Biochemist: The target is a tetratricopeptide repeat domain-containing protein from Candidatus Nitrosotalea okcheonensis.

Target sequence: MRLEQEFIKLNENTVELLSNKGSILAEKYGKISEALVCYNNALEINPDYVNALIGKGSCLATFGETKTAILFYNEALKIDPRNVDALIGKG

Starting nanobody, numbered sequentially along the chain: QVQLVESGGGSVQAGGSLRLSCAASGVTSSITVVGWFRQAPGKQREFVAAIAARGPDTYYADSVKGRFTITRDNAKNTMYLQMDSLKPEDTAVYYCNAKSFRRGFYFLNYWGQGTQVTVSS

Computed backbone of the complex, before any changes:
């Protein structure tokens, strides 16, 4: 595997792990601020990671940042237009 | 389904205190975060405070930090908002809110009917 492809794969794994950690923190523990940090870190590596966009929107909505949350849900929908989770978050 | 019922609203003078209660019923084990929002006439609904359903984490809007305290009593499925040093700008309808996070990143919302808080100068 070329060195460039190895870096791309490492970034994809790291983004998934950060997003999954954020999801566990929010859903299982209600640690919304810590979850938000995880999603932000995932998005610094891959700004188009759909699950992190949705998760960030959900954390912001919990704090009443509804207009900003909708922006992130809309970005997720631009990437995956049939994403049910982003549609539920906007509702 | 989850149902939320607020109580404890009323009128007080500036500098006074009120304690709001929110009793939850139904499938309460699914709730991840509970909290309070408020809406003054002509304004958008704004976040006040939240608490994790199963843990110590609390969150406050900057405008209420140091004056408001959110707590919960899991045996009674009831959440409380102690509001001290009240100001006229705290006047609003206060809504209890519960969120049930699903798949780790989206949520179902539940809302109470609202309770009026009025703070006079």
């Amino acid at each position: 595997m070329r060195l460039e492809q190895e870096f791309i794969k490492l970034n994809e794994n790291t983004v998934e792990l950060l997003s999954n950690k954020g999801s566990i923190l929010a859903e299982k523990y209600g640690k919304i601020s810590e979850a938000l940090v995880c999603y932000n870190n995932a998005l610094e590596i891959n700004p188009d990671y759909v699950n992190a966009l949705i998760g960030k929107g959900s954390c912001l909505a919990t704090f009443g940042e509804t207009k900003t949350a909708i922006l992130f849900y809309n970005e997720a929908l631009k990437i995956d237009p049939r994403n049910v989770d982003a549609l539920i978050g906007k509702g | 389904q989850v149902q939320l019922v607020e109580s404890g609203g009323g009128s007080v003078q500036a500098g006074g205190s009120l304690r709001l209660s929110c009793a939850a019923s139904g499938v309460t084990s699914s709730i991840t975060v509970v909290g309070w929002f408020r809406q003054a006439p002509g304004k958008q609904r704004e976040f006040v405070a939240a608490i994790a359903a199963r843990g110590p984490d609390t969150y406050y809007a900057d405008s209420v930090k140091g004056r408001f305290t959110i707590t919960r009593d899991n045996a009674k499925n009831t959440m409380y908002l102690q509001m001290d040093s009240l100001k006229p700008e705290d006047t609003a309808v206060y809504y209890c809110n519960a969120k049930s996070f699903r798949r780790g990143f989206y949520f179902l919302n539940y809302w109470g009917q609202g309770t009026q808080v009025t703070v006079s100068s």

Structural biologist: All structures and binding outcomes here are computed predictions, not assay measurements.

Biochemist: Is binding preserved in the nanobody variant with p.Tyr59Phe, p.Phe101Leu, p.Arg102Asn and p.Gly104Leu?

Structural biologist: No, predicted binding is greatly reduced, and no reliable pose emerges. In CDR2, Tyr59 loses the hydroxyl that hydrogen-bonds to the target backbone at Gly30 and Ile32. In the original CDR3, Phe101 rests against target Ala26, Glu27, Ile32 and Ser58, Arg102 grazes Glu27, and the Gly104 backbone bonds to Glu27 and Tyr39. No single substitution can be blamed.

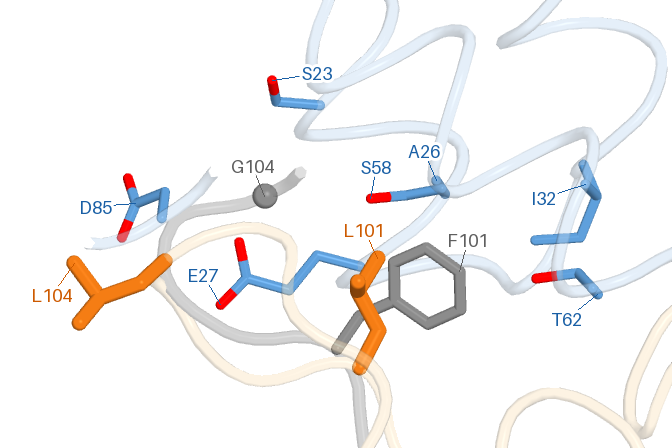
Substitutions p.Phe101Leu and p.Gly104Leu, with old side chains gray, new ones orange, and target residues including Glu27, Ile32 and Ser58 blue. Dashes in these pictures mark polar contacts in a single prediction; the text follows the consensus of the predictions, so the two can differ.

Biochemist: Say what p.Phe105Gly and p.Tyr106Ser in CDR3 do to the interaction.

Structural biologist: They tighten the predicted interaction, giving the best design so far. Gly105 gives up phenylalanine's packing against target Asn51, Ile54 and Asp85 but keeps the backbone hydrogen bond to Ser58. Ser106 loses tyrosine's contact with target Ile88 and gains a hydrogen bond to Asp85, whose salt bridge switches from binder Arg103 to Arg102. The loop may settle more easily with smaller residues.

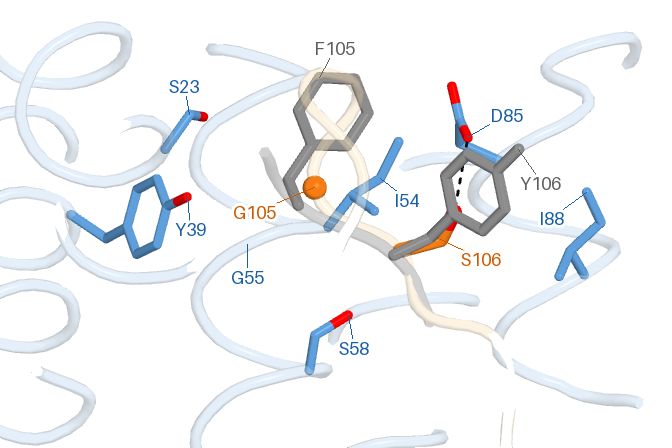
Substitutions p.Phe105Gly and p.Tyr106Ser beside target Ile54, Ser58, Asp85 and Ile88.

Biochemist: Can you tell me whether p.Tyr59Ala improves or worsens binding?

Structural biologist: It sharply worsens predicted binding, leaving no dependable pose. Alanine lacks both the hydroxyl that bonds to the target backbone and the ring that lies against target Ile32 and Phe63. Since this substitution comes alone, it suggests that Tyr59 is an anchor.

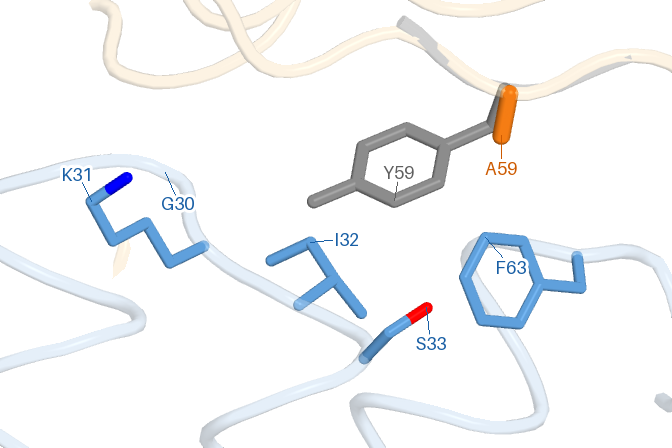
The p.Tyr59Ala variant laid onto the earlier design's pose, with target Gly30, Ile32 and Phe63.

Biochemist: Does binding survive p.Val33Phe, p.Arg54Tyr, p.Gly104Gln and p.Phe107Trp?

Structural biologist: No, it is predicted to fall steeply, with no convincing placement. Beforehand, Val33 in CDR1 sits against target Gly30 and Ile32, Arg54 in CDR2 bonds to the target's Lys28 backbone, and Phe107 meets target Ser58 and Ala61. Binder Gly104 makes only glancing contact. The added bulk may crowd the interface.

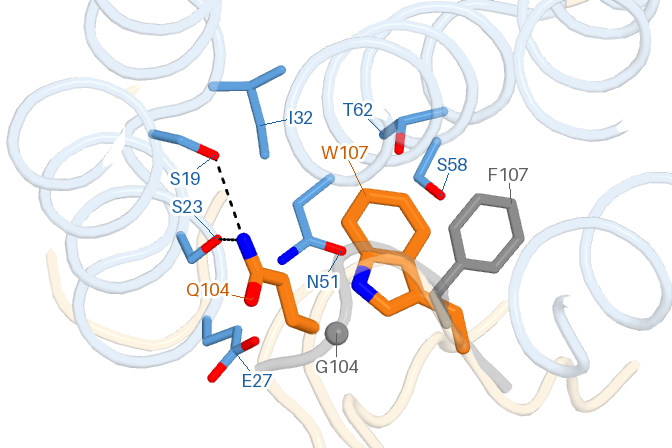
Substitutions p.Phe107Trp and p.Gly104Gln near target Glu27, Asn51 and Ser58.

Biochemist: What does p.Thr32Ser in CDR1 do to the interaction?

Structural biologist: It tightens the modelled interaction and is carried forward. Threonine only leans against target Glu27, whereas serine keeps that contact and adds a hydrogen bond to its backbone. Removing the methyl group probably lets the hydroxyl turn toward its partner.

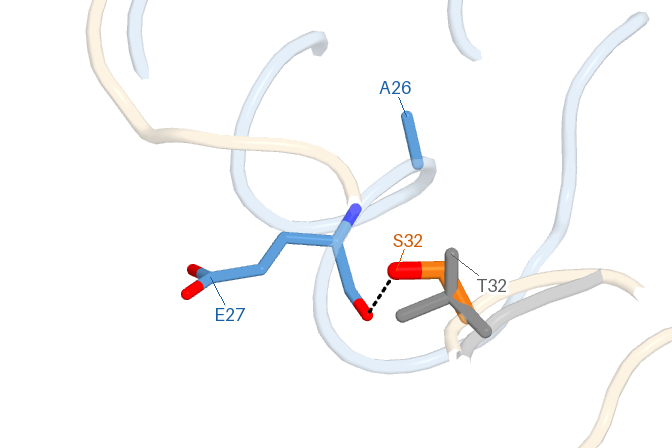
Substitution p.Thr32Ser beside target Ala26 and Glu27.

Biochemist: Does p.Lys99Val in CDR3 improve or worsen binding?

Structural biologist: It worsens predicted binding. Lysine lies against target Thr62, which valine scarcely reaches, and a new contact between binder Phe101 and target Cys59 does not compensate. Lysine's long, flexible chain may suit this spot better than a branched one.

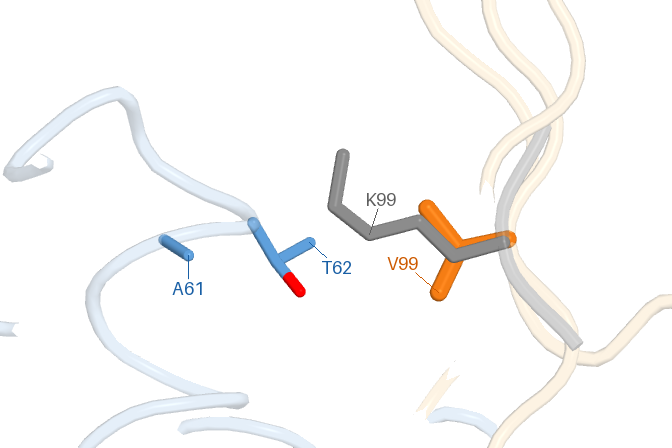
Substitution p.Lys99Val beside target Ala61 and Thr62.

Biochemist: Is binding preserved with p.Arg102Lys, p.Ser106Tyr, p.Phe107Ala and p.Leu108Ile, all in CDR3?

Structural biologist: Preserved and improved in the prediction, making this the best design so far. The restored Tyr106 lies against target Asp85 and Ile88, replacing serine's hydrogen bond. Lys102 loses arginine's salt bridge to target Asp85, Ala107 only brushes the surface, and binder Arg103 stops packing against target Glu27. Position 108 has no stable contact either way. With so much lost, the contacts do not readily explain the gain.

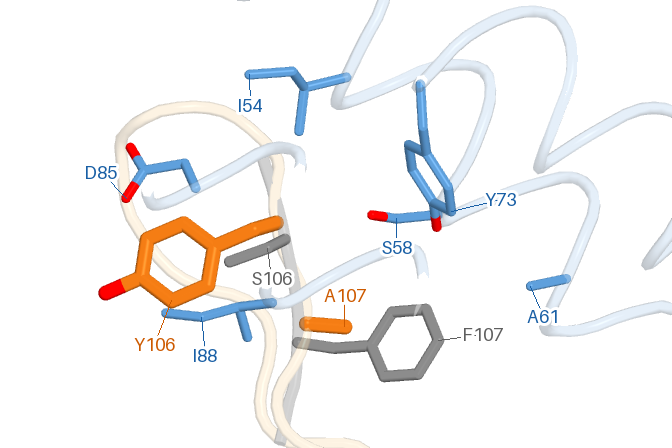
Substitutions p.Ser106Tyr and p.Phe107Ala with target Ser58, Ala61, Asp85 and Ile88.

Biochemist: Say what p.Ser32Thr does to the interaction in this background.

Structural biologist: It loosens the predicted interaction greatly. Threonine still touches target Glu27, but both binder residue 32 and Arg54 lose their hydrogen bonds to that residue's backbone. This agrees with the earlier trial and suggests that one methyl group can disturb a neighbouring loop too.

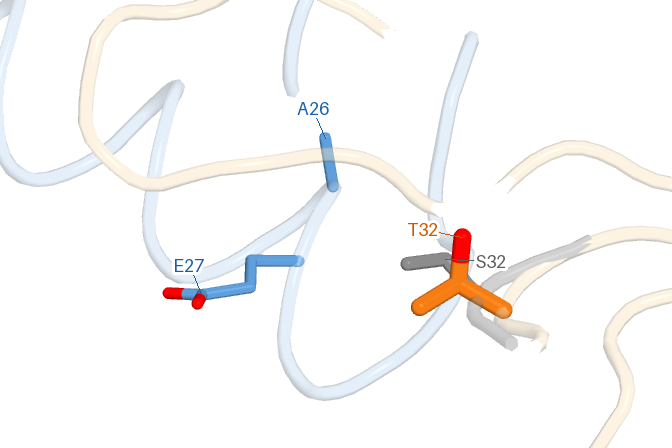
Substitution p.Ser32Thr beside target Ala26 and Glu27.

Biochemist: Do p.Val33Ile, p.Phe101Gly, p.Gly105Phe and p.Ala107Phe improve or worsen binding?

Structural biologist: They worsen computed binding severely, and no trustworthy pose remains. Glycine removes the Phe101 ring from the target patch around Ala26 and Ile32, while the other substitutions add bulk near target Gly30 and Ser58. The missing ring is a plausible cause, though this trial does not isolate it.

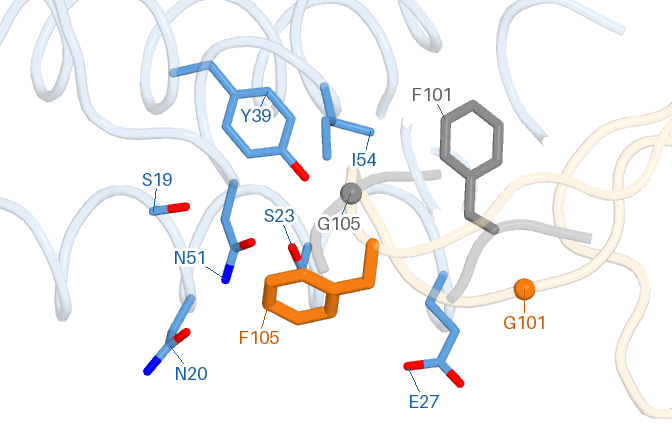
The variant carrying p.Gly105Phe and p.Phe101Gly laid onto the earlier pose, with target Glu27, Tyr39, Asn51 and Ile54.

Biochemist: Is binding preserved with p.Phe101Asp, p.Gly105Phe, p.Ala107Phe and p.Asn109Asp?

Structural biologist: No, predicted binding is much reduced. Asp101 only grazes target Glu27, whose like charge may repel it. Phe107 takes over much of the vacated patch and Phe105 meets target Asn51 and Ile54, but binder Arg54 loses its bond to the Glu27 backbone. Position 109 still makes no lasting contact. Rings elsewhere in the loop apparently cannot rescue this combination.

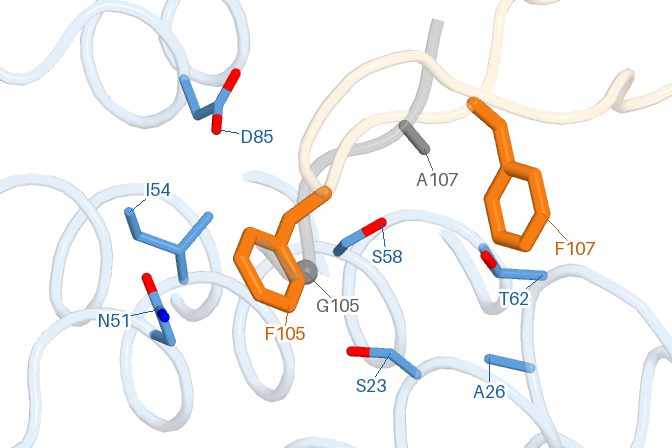
Substitutions p.Gly105Phe and p.Ala107Phe with target Ala26, Asn51, Ile54 and Ser58.

Biochemist: What do p.Ser32Arg, p.Asp57Asn, p.Phe101Trp and p.Arg103Lys do to the interaction?

Structural biologist: They loosen it drastically in the prediction, leaving the pose uncertain. Asparagine removes the charge behind the salt bridge from Asp57, in CDR2, to target Lys31. Larger residues replace binder Ser32 and Phe101, both against target Glu27, while Arg103 has only faint contacts to lose. Lost charge pairing and crowding could both contribute.

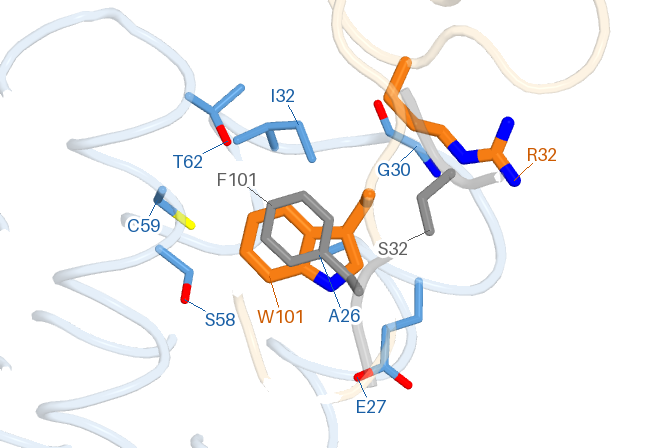
Substitutions p.Phe101Trp and p.Ser32Arg near target Ala26, Glu27, Ile32 and Ser58.

Biochemist: Can you tell me whether p.Lys99Ile with p.Gly104Tyr improves or worsens binding?

Structural biologist: The pair worsens predicted binding. Ile99 keeps the contact with target Thr62, and Tyr104 settles against target Asn51, which glycine only skims. The contacts do not explain the decline, although lysine's charge or glycine's backbone freedom might matter.

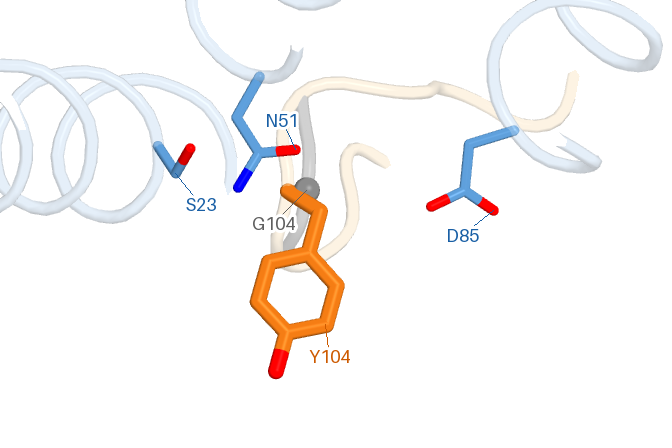
Substitution p.Gly104Tyr with target Ser23, Asn51 and Asp85.

Biochemist: Is binding preserved in the p.Tyr106Asn variant?

Structural biologist: No, it is predicted to drop sharply. Tyrosine's packing against target Asp85 and Ile88 gives way to marginal contact with Ile54 and Ser58. The broad ring seems valuable here. Serine serves at this position in an earlier design, but with a hydrogen bond to target Asp85 that asparagine does not make.

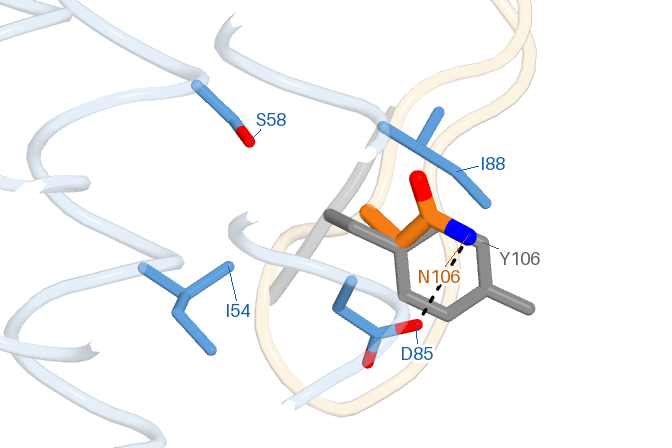
Substitution p.Tyr106Asn with target Ile54, Ser58, Asp85 and Ile88.

Biochemist: Say what p.Ser32His does to the interaction.

Structural biologist: It greatly loosens the computed interaction, and the binder cannot be placed reliably. The imidazole ring probably cannot reproduce the close fit that lets serine hydrogen-bond to the target's Glu27 backbone.

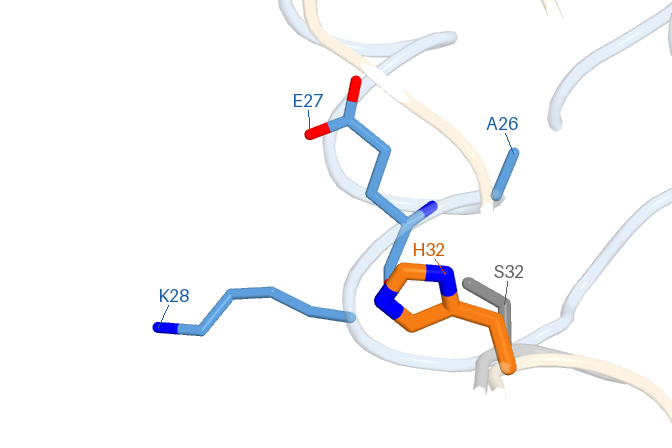
Substitution p.Ser32His beside target Ala26, Glu27 and Lys28.

Biochemist: Does p.Gly105Phe alone improve or worsen binding?

Structural biologist: It worsens predicted binding. Phenylalanine only brushes target Ile54 and Ser58, and the backbone hydrogen bond to Ser58 passes from binder residue 105 to Ala107. The loop seems to shift to accommodate a ring that earns little packing in return.

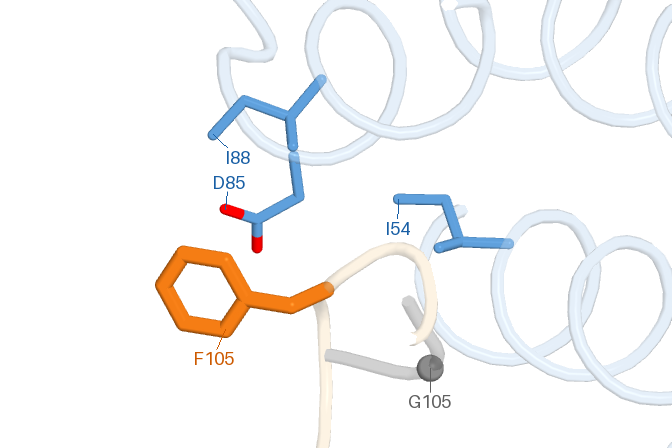
Substitution p.Gly105Phe, with the old binder laid onto the new pose, near target Ile54, Asp85 and Ile88.

Biochemist: Does binding hold with p.Ser32Arg, p.Tyr59Trp, p.Arg103Lys and p.Tyr106Leu?

Structural biologist: No, predicted binding is reduced. Trp59 still meets target Phe63 but loses tyrosine's backbone hydrogen bonds and Ile32 contact, while binder Val33 and Ala52 slip off target Gly30. Arg32 keeps the bond to the target's Glu27 backbone, so a large residue can fit there. Lys103 meets target Glu27, Leu106 covers target Ile54, Asp85 and Ile88, and binder Lys102 gains a salt bridge to Asp85. The losses around position 59 may outweigh those gains.

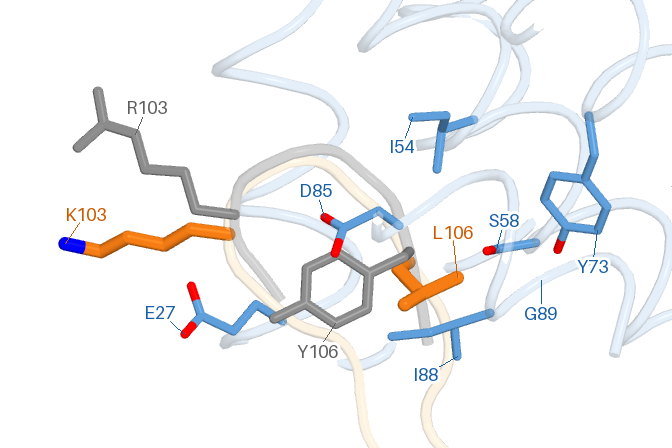
Substitutions p.Tyr106Leu and p.Arg103Lys with target Glu27, Ile54, Asp85 and Ile88.

Biochemist: What does p.Gly105Asn do to the interaction?

Structural biologist: It loosens the modelled interaction. Asparagine keeps the backbone bond to target Ser58, adds hydrogen bonds to Ser23 and the Asn51 backbone, and nestles against Tyr39, Ile54 and Gly55. Those contacts do not explain the result. Stripping water from the amide, or losing glycine's conformational freedom, may cost more than they return.

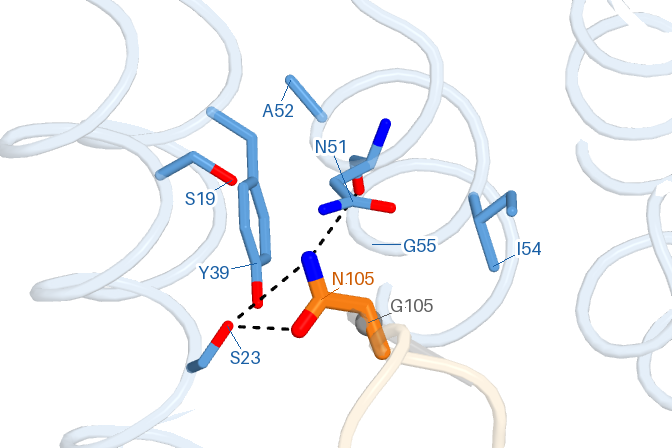
Substitution p.Gly105Asn among target Ser23, Tyr39, Asn51, Ile54 and Gly55.

Biochemist: Do p.Ser32Tyr and p.Arg103Tyr improve or worsen binding?

Structural biologist: They worsen predicted binding greatly, with no credible pose. Ser32 bonds to the target's Glu27 backbone, whereas Arg103 only skims target Asn20 and Asp85. Given the histidine result, the ring at position 32 is the likelier cause, though the two effects cannot be separated.

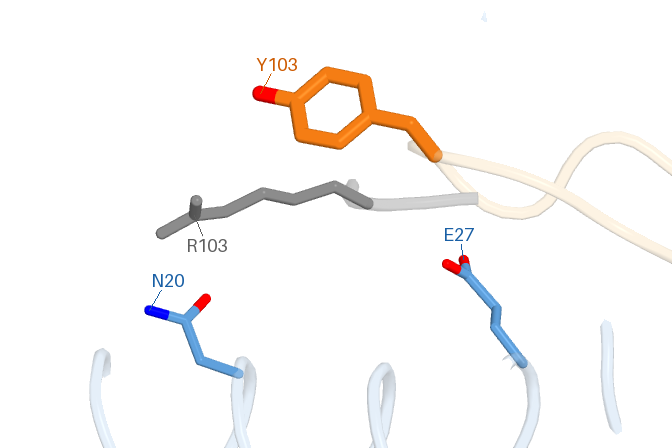
Substitution p.Arg103Tyr near target Asn20 and Glu27.

Biochemist: Which design is best overall?

Structural biologist: The one from the seventh trial, with a confidently modelled interface and far better predicted binding than the start. It carries p.Thr32Ser, p.Arg102Lys, p.Phe105Gly, p.Phe107Ala and p.Leu108Ile, with the original Tyr106 restored.

Final sequence: QVQLVESGGGSVQAGGSLRLSCAASGVTSSISVVGWFRQAPGKQREFVAAIAARGPDTYYADSVKGRFTITRDNAKNTMYLQMDSLKPEDTAVYYCNAKSFKRGGYAINYWGQGTQVTVSS

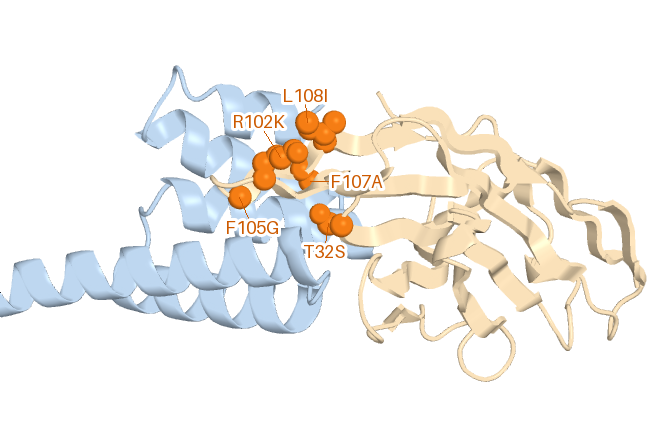
The whole final complex, with the target pale blue, the binder pale orange, and side chains that differ from the start as orange spheres.

Biochemist: What does this target want from a binder?

Structural biologist: The predictions favor hydrogen bonds to the target backbone from Glu27 to Ile32, supplied by binder Ser32, Arg54 and Tyr59, beside a salt bridge from binder Asp57 to target Lys31. Around target Ile32 they favor hydrophobic packing from Val33 and the rings of Tyr59 and Phe101, while framework Phe37 and Phe47 cover target Gly64 and Phe63. In CDR3 they also favor a long lysine at 99 against target Thr62, glycine at 105 with its backbone bonded to target Ser58, and tyrosine at 106 over target Asp85 and Ile88.

Single substitutions support the choices at binder positions 32, 59, 99, 105 and 106, while the others rest on contacts or combined substitutions. The predictions argue against threonine or rings at 32, branched residues at 99, replacing Tyr59 or Phe101, enlarging Gly104 or Gly105, and asparagine at 106. They favor a few well-placed rings among small residues, even where a larger side chain would make more contacts.